# Exploring a nanobody's interface with a cyclophilin-like domain

The target was a cyclophilin-like domain-containing protein from Erysipelotrichales, possibly just one domain of it: MIIQIGNVDLKVSLVDNEATRSLIERLKNGPITIAMNDYAKMEKVGDLGFSLPTDDKHTTTKSGDLILYLGHMFVIYYRPNTWNFTRLGTIENISDNQLQDLLGKGDVVVTLLLEK

The starting binder was a nanobody (VHH): QVQLVESGGGLVQAGGSLRLSCAASGSISDIYQMGWYRQAPGKQRELVAAIRSNGNTLYADSVKGRFTISRDNAKNTVYLQMNSLKPGDTAVYYCNLFILLRRGYASYWGQGTQVTVSS

Predicted structure:
Amino acid sequence: MIIQIGNVDLKVSLVDNEATRSLIERLKNGPITIAMNDYAKMEKVGDLGFSLPTDDKHTTTKSGDLILYLGHMFVIYYRPNTWNFTRLGTIENISDNQLQDLLGKGDVVVTLLLEK
Amino acid sequence: QVQLVESGGGLVQAGGSLRLSCAASGSISDIYQMGWYRQAPGKQRELVAAIRSNGNTLYADSVKGRFTISRDNAKNTVYLQMNSLKPGDTAVYYCNLFILLRRGYASYWGQGTQVTVSS
């Protein structure tokens, strides 16, 4: 999977679960654009516009982790947090500082798409 | 519990205009973002426009220059002025609310309003 942030395409390593399998099926129908908001200088969060199956587990996040929250909220973590989350995957080959610079301090728009 | 009521959808000729409204009611504090999404038959739901509490706006490229989002914070209401409508704008339009809580955040959806643009 690719996550596009601004003009930058980044590869995502997806975990294998019901949420990611359903997300892949939706992405076969085209890219998904998400308007994301900064929360607590820790994460970017946006509503997918649809629900995915959850597999919530007690989870500690790291920078670059992608999370499904409450079945319909897509979350990019850039600081650690611990809660009941469904893991989606992790952004590859990006440092913590590069990710924070790319995401910016405020809102950001991201696009999810399949690799060609 | 939050309730969203959309209104203003309908049938319109290409080149025409519609104004959508979405009123939020219930136990609401600190609405951070209000927005509009749309879903055409056989397609996935897509972002149309969003507006934040500070007035910052976001638009899908397909609607820039034709649609205008606005909000009335006192009434917890979001509006979408849709001008120069095209048949490709035909969809169910959904209101969305993003709320900041004491710990965390929540998102709420309306039931949708149909917009049909005839050629």

The site lay mostly on the target's strands and loops, mixing greasy and aromatic residues (A35, Y39, V45, Y69, M73, V109) with polar and acidic ones (N37, E43, D47, D107). The nanobody met it with all three CDR loops and some framework. Positions are counted sequentially along each chain, without an antibody numbering scheme.

All structures and binding effects here were computed; none was measured. Each candidate was built from the current lead, initially the starting nanobody, and compared with it.

## F to L at 98, Y to L at 105, S to T at 107

In CDR3, F98 rested on the target's V45 and M73. Y105 touched both, plus Y39 and Y69, and hydrogen-bonded to E43, while S107 bonded to the target's D47.

Think of this trio as a large downgrade to predicted binding. The candidate could not be placed reliably on the target. Losing two aromatic rings from one patch may have been costly, though no single mutation could be blamed.

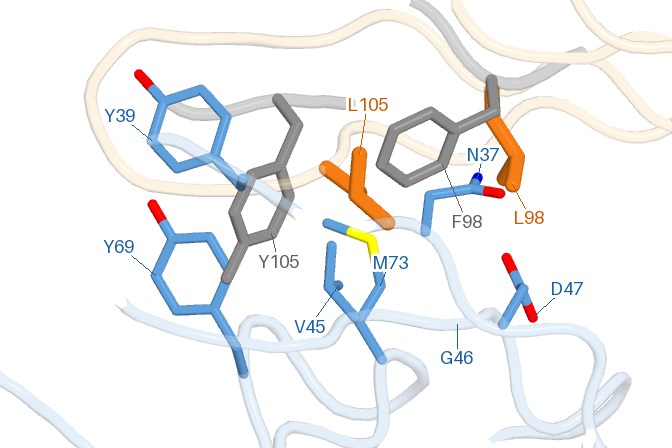
Y to L at 105 and F to L at 98, overlaid on the lead's pose near target Y39, V45 and M73, with old side chains gray, new ones orange and target residues blue. Each close-up shows one of several predicted models, with close polar atoms joined by dashes; the text goes by what most predictions agree on, which may be fewer bonds.

## Y to F at position 32

Y32, in CDR1, lay against the target's N37. The change seemed to hurt predicted binding, and left the pose uncertain. Phenylalanine lacks only the hydroxyl, so that group may have suited these polar surroundings, although the starting contacts showed no bond from it.

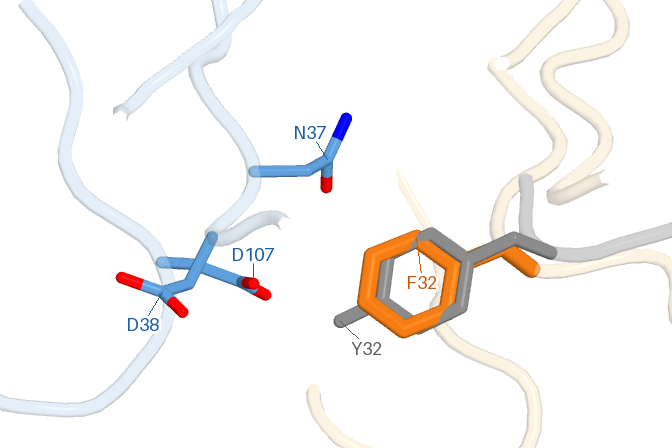
Y to F at 32, with target N37, D38 and D107.

## L to W at 58, F to H at 98, G to A at 104

CDR2's L58 touched the target's A35 and V109, F98 covered V45 and M73, and G104's backbone bonded to Y39.

This candidate was expected to bind more weakly than the current lead. No dependable pose emerged. A bulky tryptophan, a polar histidine on a greasy patch and a stiffer loop were all plausible causes.

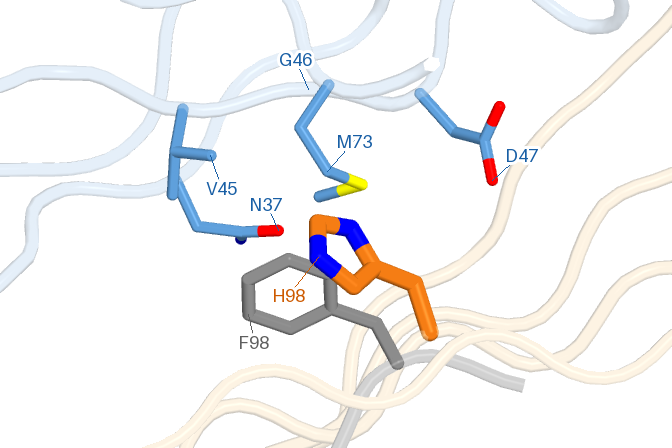
F to H at 98, with target V45, G46 and M73.

## L to P at 100, L to E at 101, S to D at 107

Both CDR3 leucines only grazed the target's Y39, while S107 bonded to D47.

The candidate was one to drop, with weaker modelled binding. Its placement was unclear, but aspartate facing the target's D47 could have brought charge repulsion, and proline could have distorted the loop.

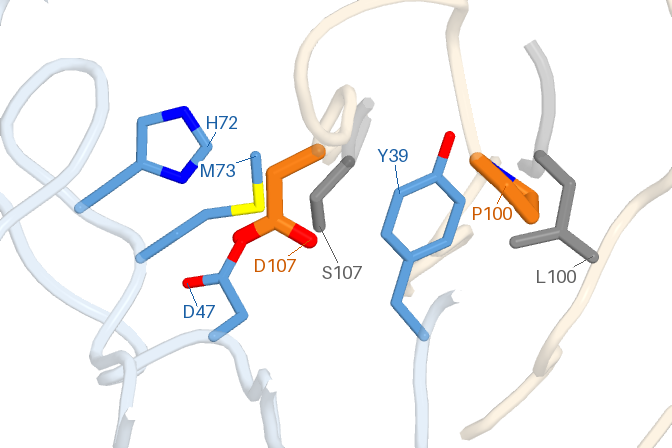
S to D at 107 and L to P at 100, overlaid on the lead's pose near target Y39 and D47.

## R to A at position 52

CDR2's R52 formed a salt bridge with the target's D107 and hydrogen-bonded to N37 and the backbone of M36.

Think of alanine here as a downgrade to predicted binding. The model found no convincing pose. A lone methyl group probably could neither replace those bonds nor fill the space arginine left.

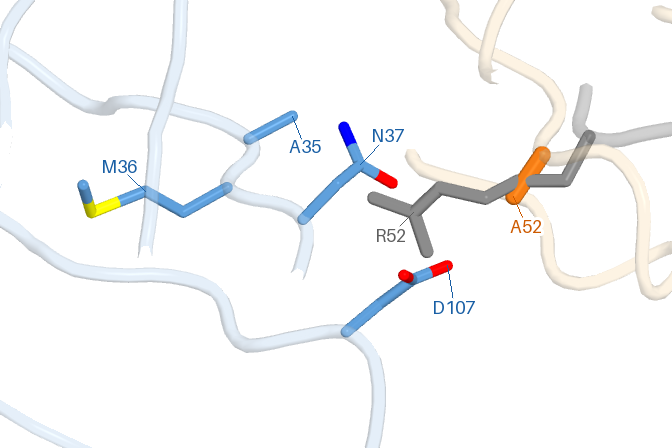
R to A at 52, with target A35, M36, N37 and D107.

## R to G at position 102

R102, in CDR3, merely brushed the target's Y39. The change seemed to do little to predicted binding, and the lead stayed as it was. Glycine brushed Y39 too, suggesting that the long, charged side chain had contributed little.

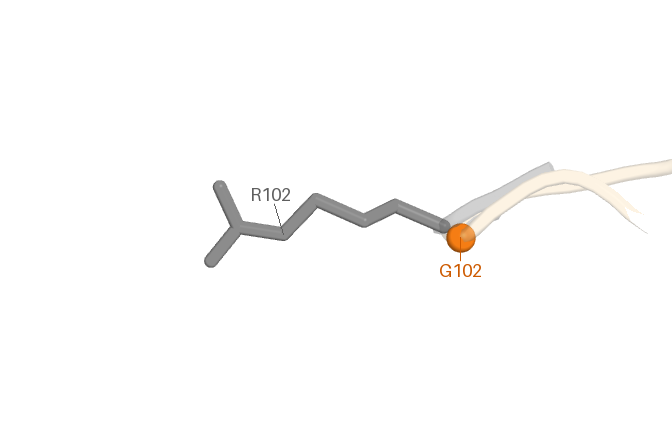
R to G at 102, with no target residue close enough to draw.

## Y to R at 105, A to G at 106, S to L at 107

Y105 sat among the target's Y39, V45, Y69 and M73, A106 skimmed M73, and S107 bonded to D47.

The expectation for this candidate was much weaker binding than the lead's. It had no reliable pose. Arginine may have fitted the largely hydrophobic patch poorly, and leucine's side chain could not have replaced serine's hydrogen bond.

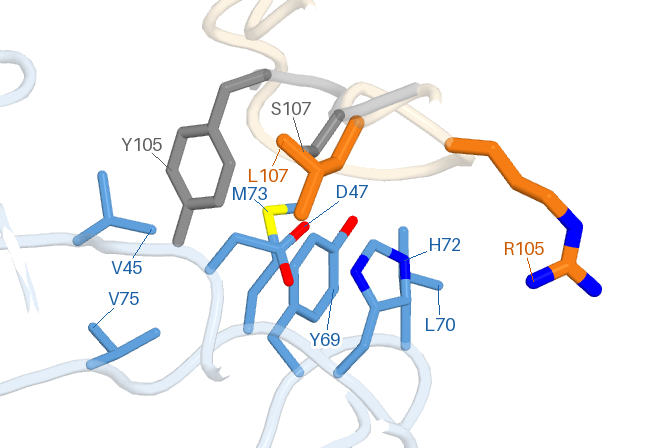
Y to R at 105 and S to L at 107, overlaid on the lead's pose near target V45, D47, Y69 and M73.

## L to I at 101, G to W at 104, Y to I at 105

All three original residues met the target's Y39: L101 lightly, G104 through its backbone, and Y105 as part of its wider patch.

This was a candidate to discard, predicted to bind far worse. With the pose unresolved, the likely suspects were crowding from tryptophan and the loss of tyrosine's broad, flat ring.

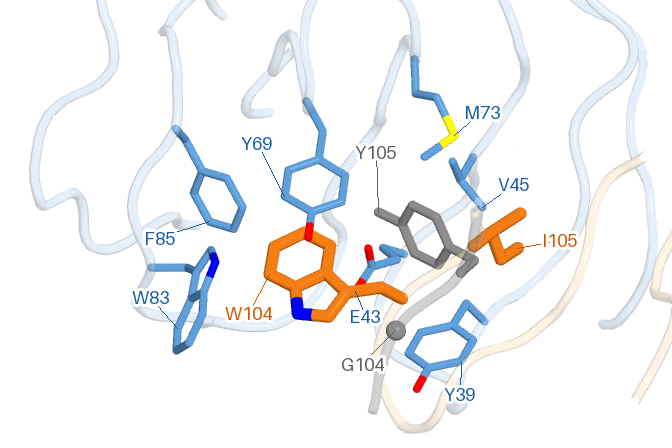
Y to I at 105 and G to W at 104, overlaid on the lead's pose near target Y39, V45, Y69 and M73.

## A to S at position 106

A106 made only glancing contact with the target's M73. Serine counted as a downgrade to computed binding, with no trustworthy pose. A hydroxyl may have been unwelcome beside methionine, but so faint a contact did not really explain the result.

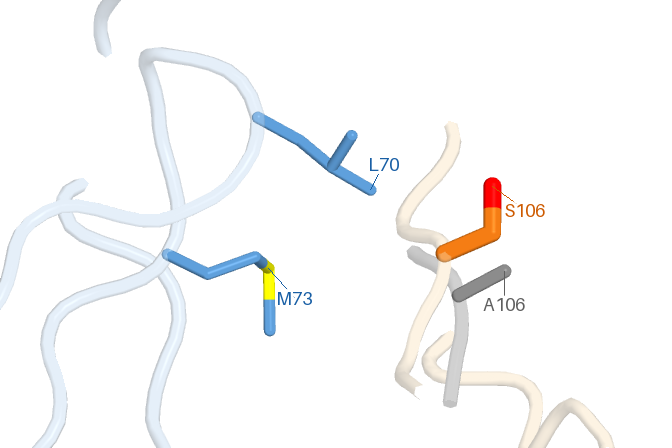
A to S at 106, with target L70 and M73.

## Y to M at position 105

This mutation isolated Y105, with its hydrophobic contacts and its bond to the target's E43. The change appeared to hurt predicted binding, and the pose became doubtful. Methionine is greasy but has neither ring nor hydroxyl, so hydrophobicity alone was apparently not enough.

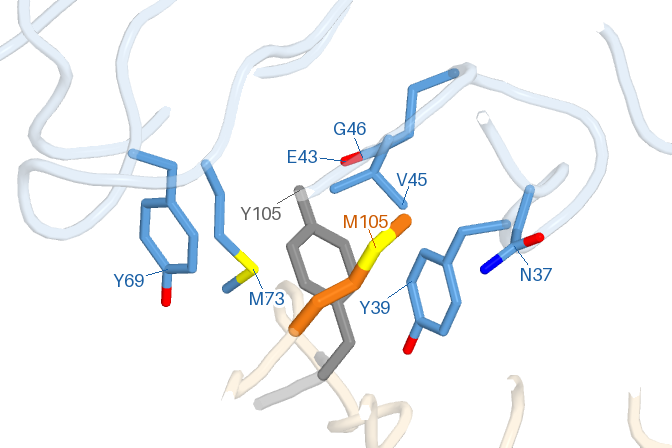
Y to M at 105, overlaid on the lead's pose near target Y39, E43, V45, Y69 and M73.

## R to S at 102, G to K at 104, Y to V at 105

R102 was peripheral, G104 bonded to the target's Y39, and Y105 spanned the patch from Y39 to M73.

The prediction put this candidate's binding far below the lead's. It could not be positioned with confidence. Since R102 had seemed dispensable, suspicion fell on lysine replacing glycine and on valine being too short to cover the patch.

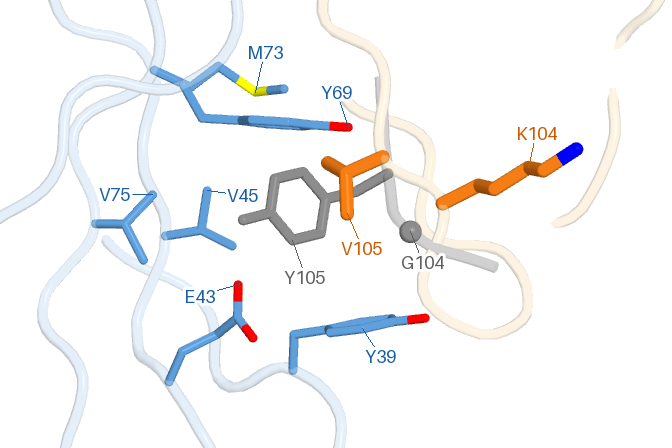
Y to V at 105 and G to K at 104, overlaid on the lead's pose near target Y39, E43, V45 and Y69.

## G to A at position 104

G104 reached the target's Y39 through a backbone hydrogen bond. The alanine candidate was one to set aside, with weaker predicted binding and an unsettled pose. Glycine allows backbone angles that other residues disfavor, so even a methyl group may have upset the loop's shape.

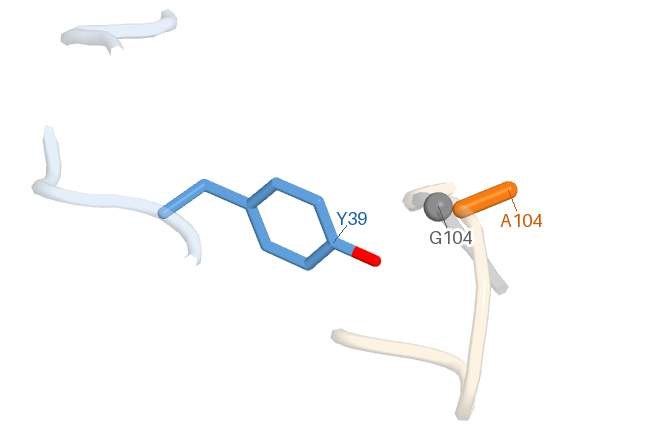
G to A at 104, with target Y39.

## Q to N at 33, R to F at 52, F to L at 98

CDR1's Q33 hardly reached the target's A35 and N37. R52 held its polar links to M36, N37 and D107, and F98 lay on V45 and M73.

Think of this combination as a large upgrade to predicted binding. It became the current lead.

N33 now hydrogen-bonded to the target's N37, F52 lay across A35, N37 and D107, and L98 only skimmed N37, V45 and M73. Elsewhere, the binder's Y32 gained a backbone bond to N37, its N54 bonded to D107, and its framework L47 met the target's T33.

Unlike alanine, phenylalanine may have filled arginine's space while neighbors took over the hydrogen bonding. The salt bridge was evidently not essential here, but credit belonged to the three mutations together.

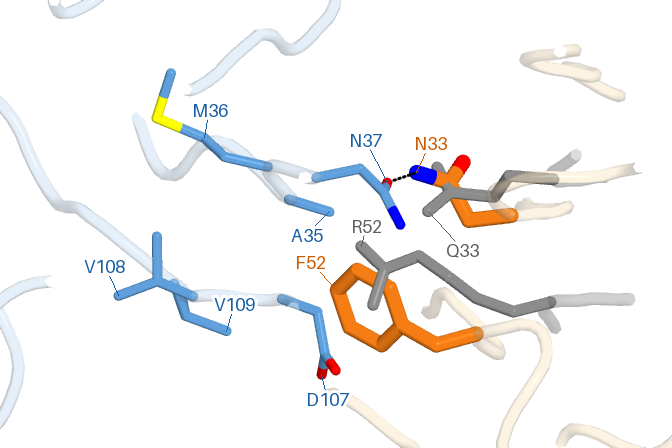
R to F at 52 and Q to N at 33, with target A35, M36, N37 and D107.

## L to V at position 58

L58 touched the target's A35 and V109. The change seemed to help predicted binding, and was carried forward into the lead. Valine kept only the V109 contact, so added contact did not explain the gain. Perhaps the smaller side chain let CDR2 settle more comfortably.

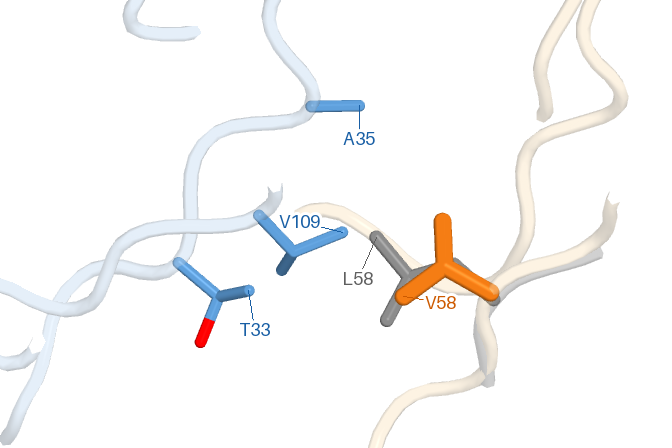
L to V at 58, with target T33, A35 and V109.

## Y to F at 32, R to G at 102, G to T at 104

In the current lead, Y32 leaned on the target's N37, bonded to it through its own backbone, and also bonded to D38's backbone. R102 had no lasting target contact, and G104 still bonded to Y39.

This candidate was expected to bind more weakly than the lead, and was not kept.

F32 retained the N37 contacts but lost the D38 bond. T104 bonded to the target's Y69, while the binder's R103 took over the backbone bond to Y39. In the framework, R45 traded packing on the target's G49 for a hydrogen bond, and W109 stopped pressing on D47. The mutations at 32 and 104 both echoed earlier setbacks, so either could have been responsible.

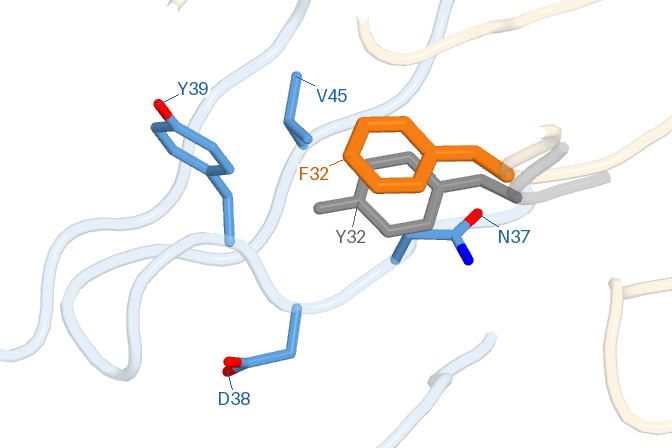
Y to F at 32, with target N37, D38 and Y39.

## Y to W at 32, L to F at 98, L to E at 101

Y32 engaged the target's N37 and D38, L98 sat loosely by N37, V45 and M73, and L101 made no consistent contact.

This one was a keeper, predicted to bind better, and became the lead.

W32 gave up tyrosine's hydrogen bonds but spread across the target's N37, D38, Y39 and V45. The restored F98 covered V45, G46 and M73, while E101 stayed clear of the target. The binder's Q44 reached the target's F50, and R45 again swapped packing for a bond to G49's backbone. G104 lost its bond to Y39, and W109 its packing on D47.

The two larger rings probably covered the surface around the target's V45 more fully, though neither was tested alone. Tryptophan's extra reach may have offset the missing hydroxyl, as phenylalanine at 32 could not.

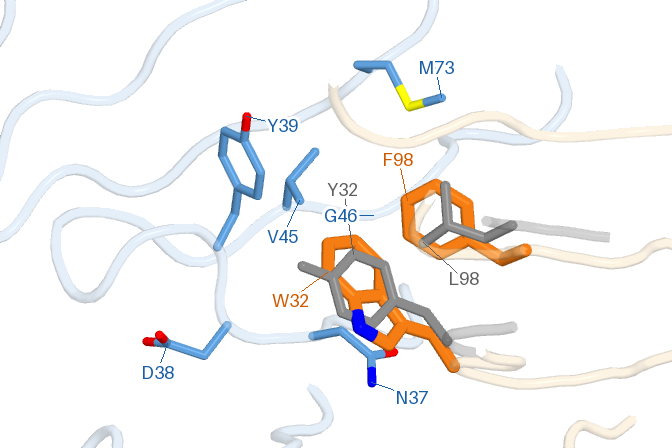
Y to W at 32 and L to F at 98, with target N37, Y39, V45 and M73.

## The resulting nanobody

That last candidate was the overall best: QVQLVESGGGLVQAGGSLRLSCAASGSISDIWNMGWYRQAPGKQRELVAAIFSNGNTVYADSVKGRFTISRDNAKNTVYLQMNSLKPGDTAVYYCNLFILERRGYASYWGQGTQVTVSS

It carried W32, N33, F52, V58 and E101, with position 98 back at its original phenylalanine. Its modelled interface was confident, and its predicted binding far better than the start's.

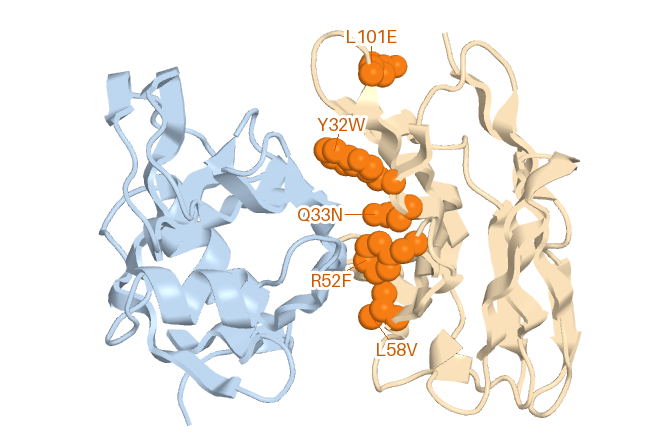
The whole final complex, with the target pale blue, the binder pale orange and side chains that differ from the start as orange spheres.

## What this target wants

The predictions favor aromatic coverage of the target's Y39, V45, Y69 and M73 patch, shared among the binder's W32, F98 and Y105, with L100 beside Y39. Tyrosine at 105 has the most consistent support, since every candidate replacing it fared worse.

Along the target's A35, N37 and V109, they favor a ring at binder position 52, a short hydrogen-bonding amide at 33 and a compact valine at 58. Only the valine was tested alone. The binder's S107 supplies a small hydroxyl for the target's D47, while framework Y37, R45 and W109 gather around the target's G49.

The predictions argue against alanine at 52, phenylalanine at 32, serine at 106 and replacing glycine at 104. An acid at 107 also looks risky, though it was tried only in combination. Binder positions 101 and 102 appear to offer the most freedom.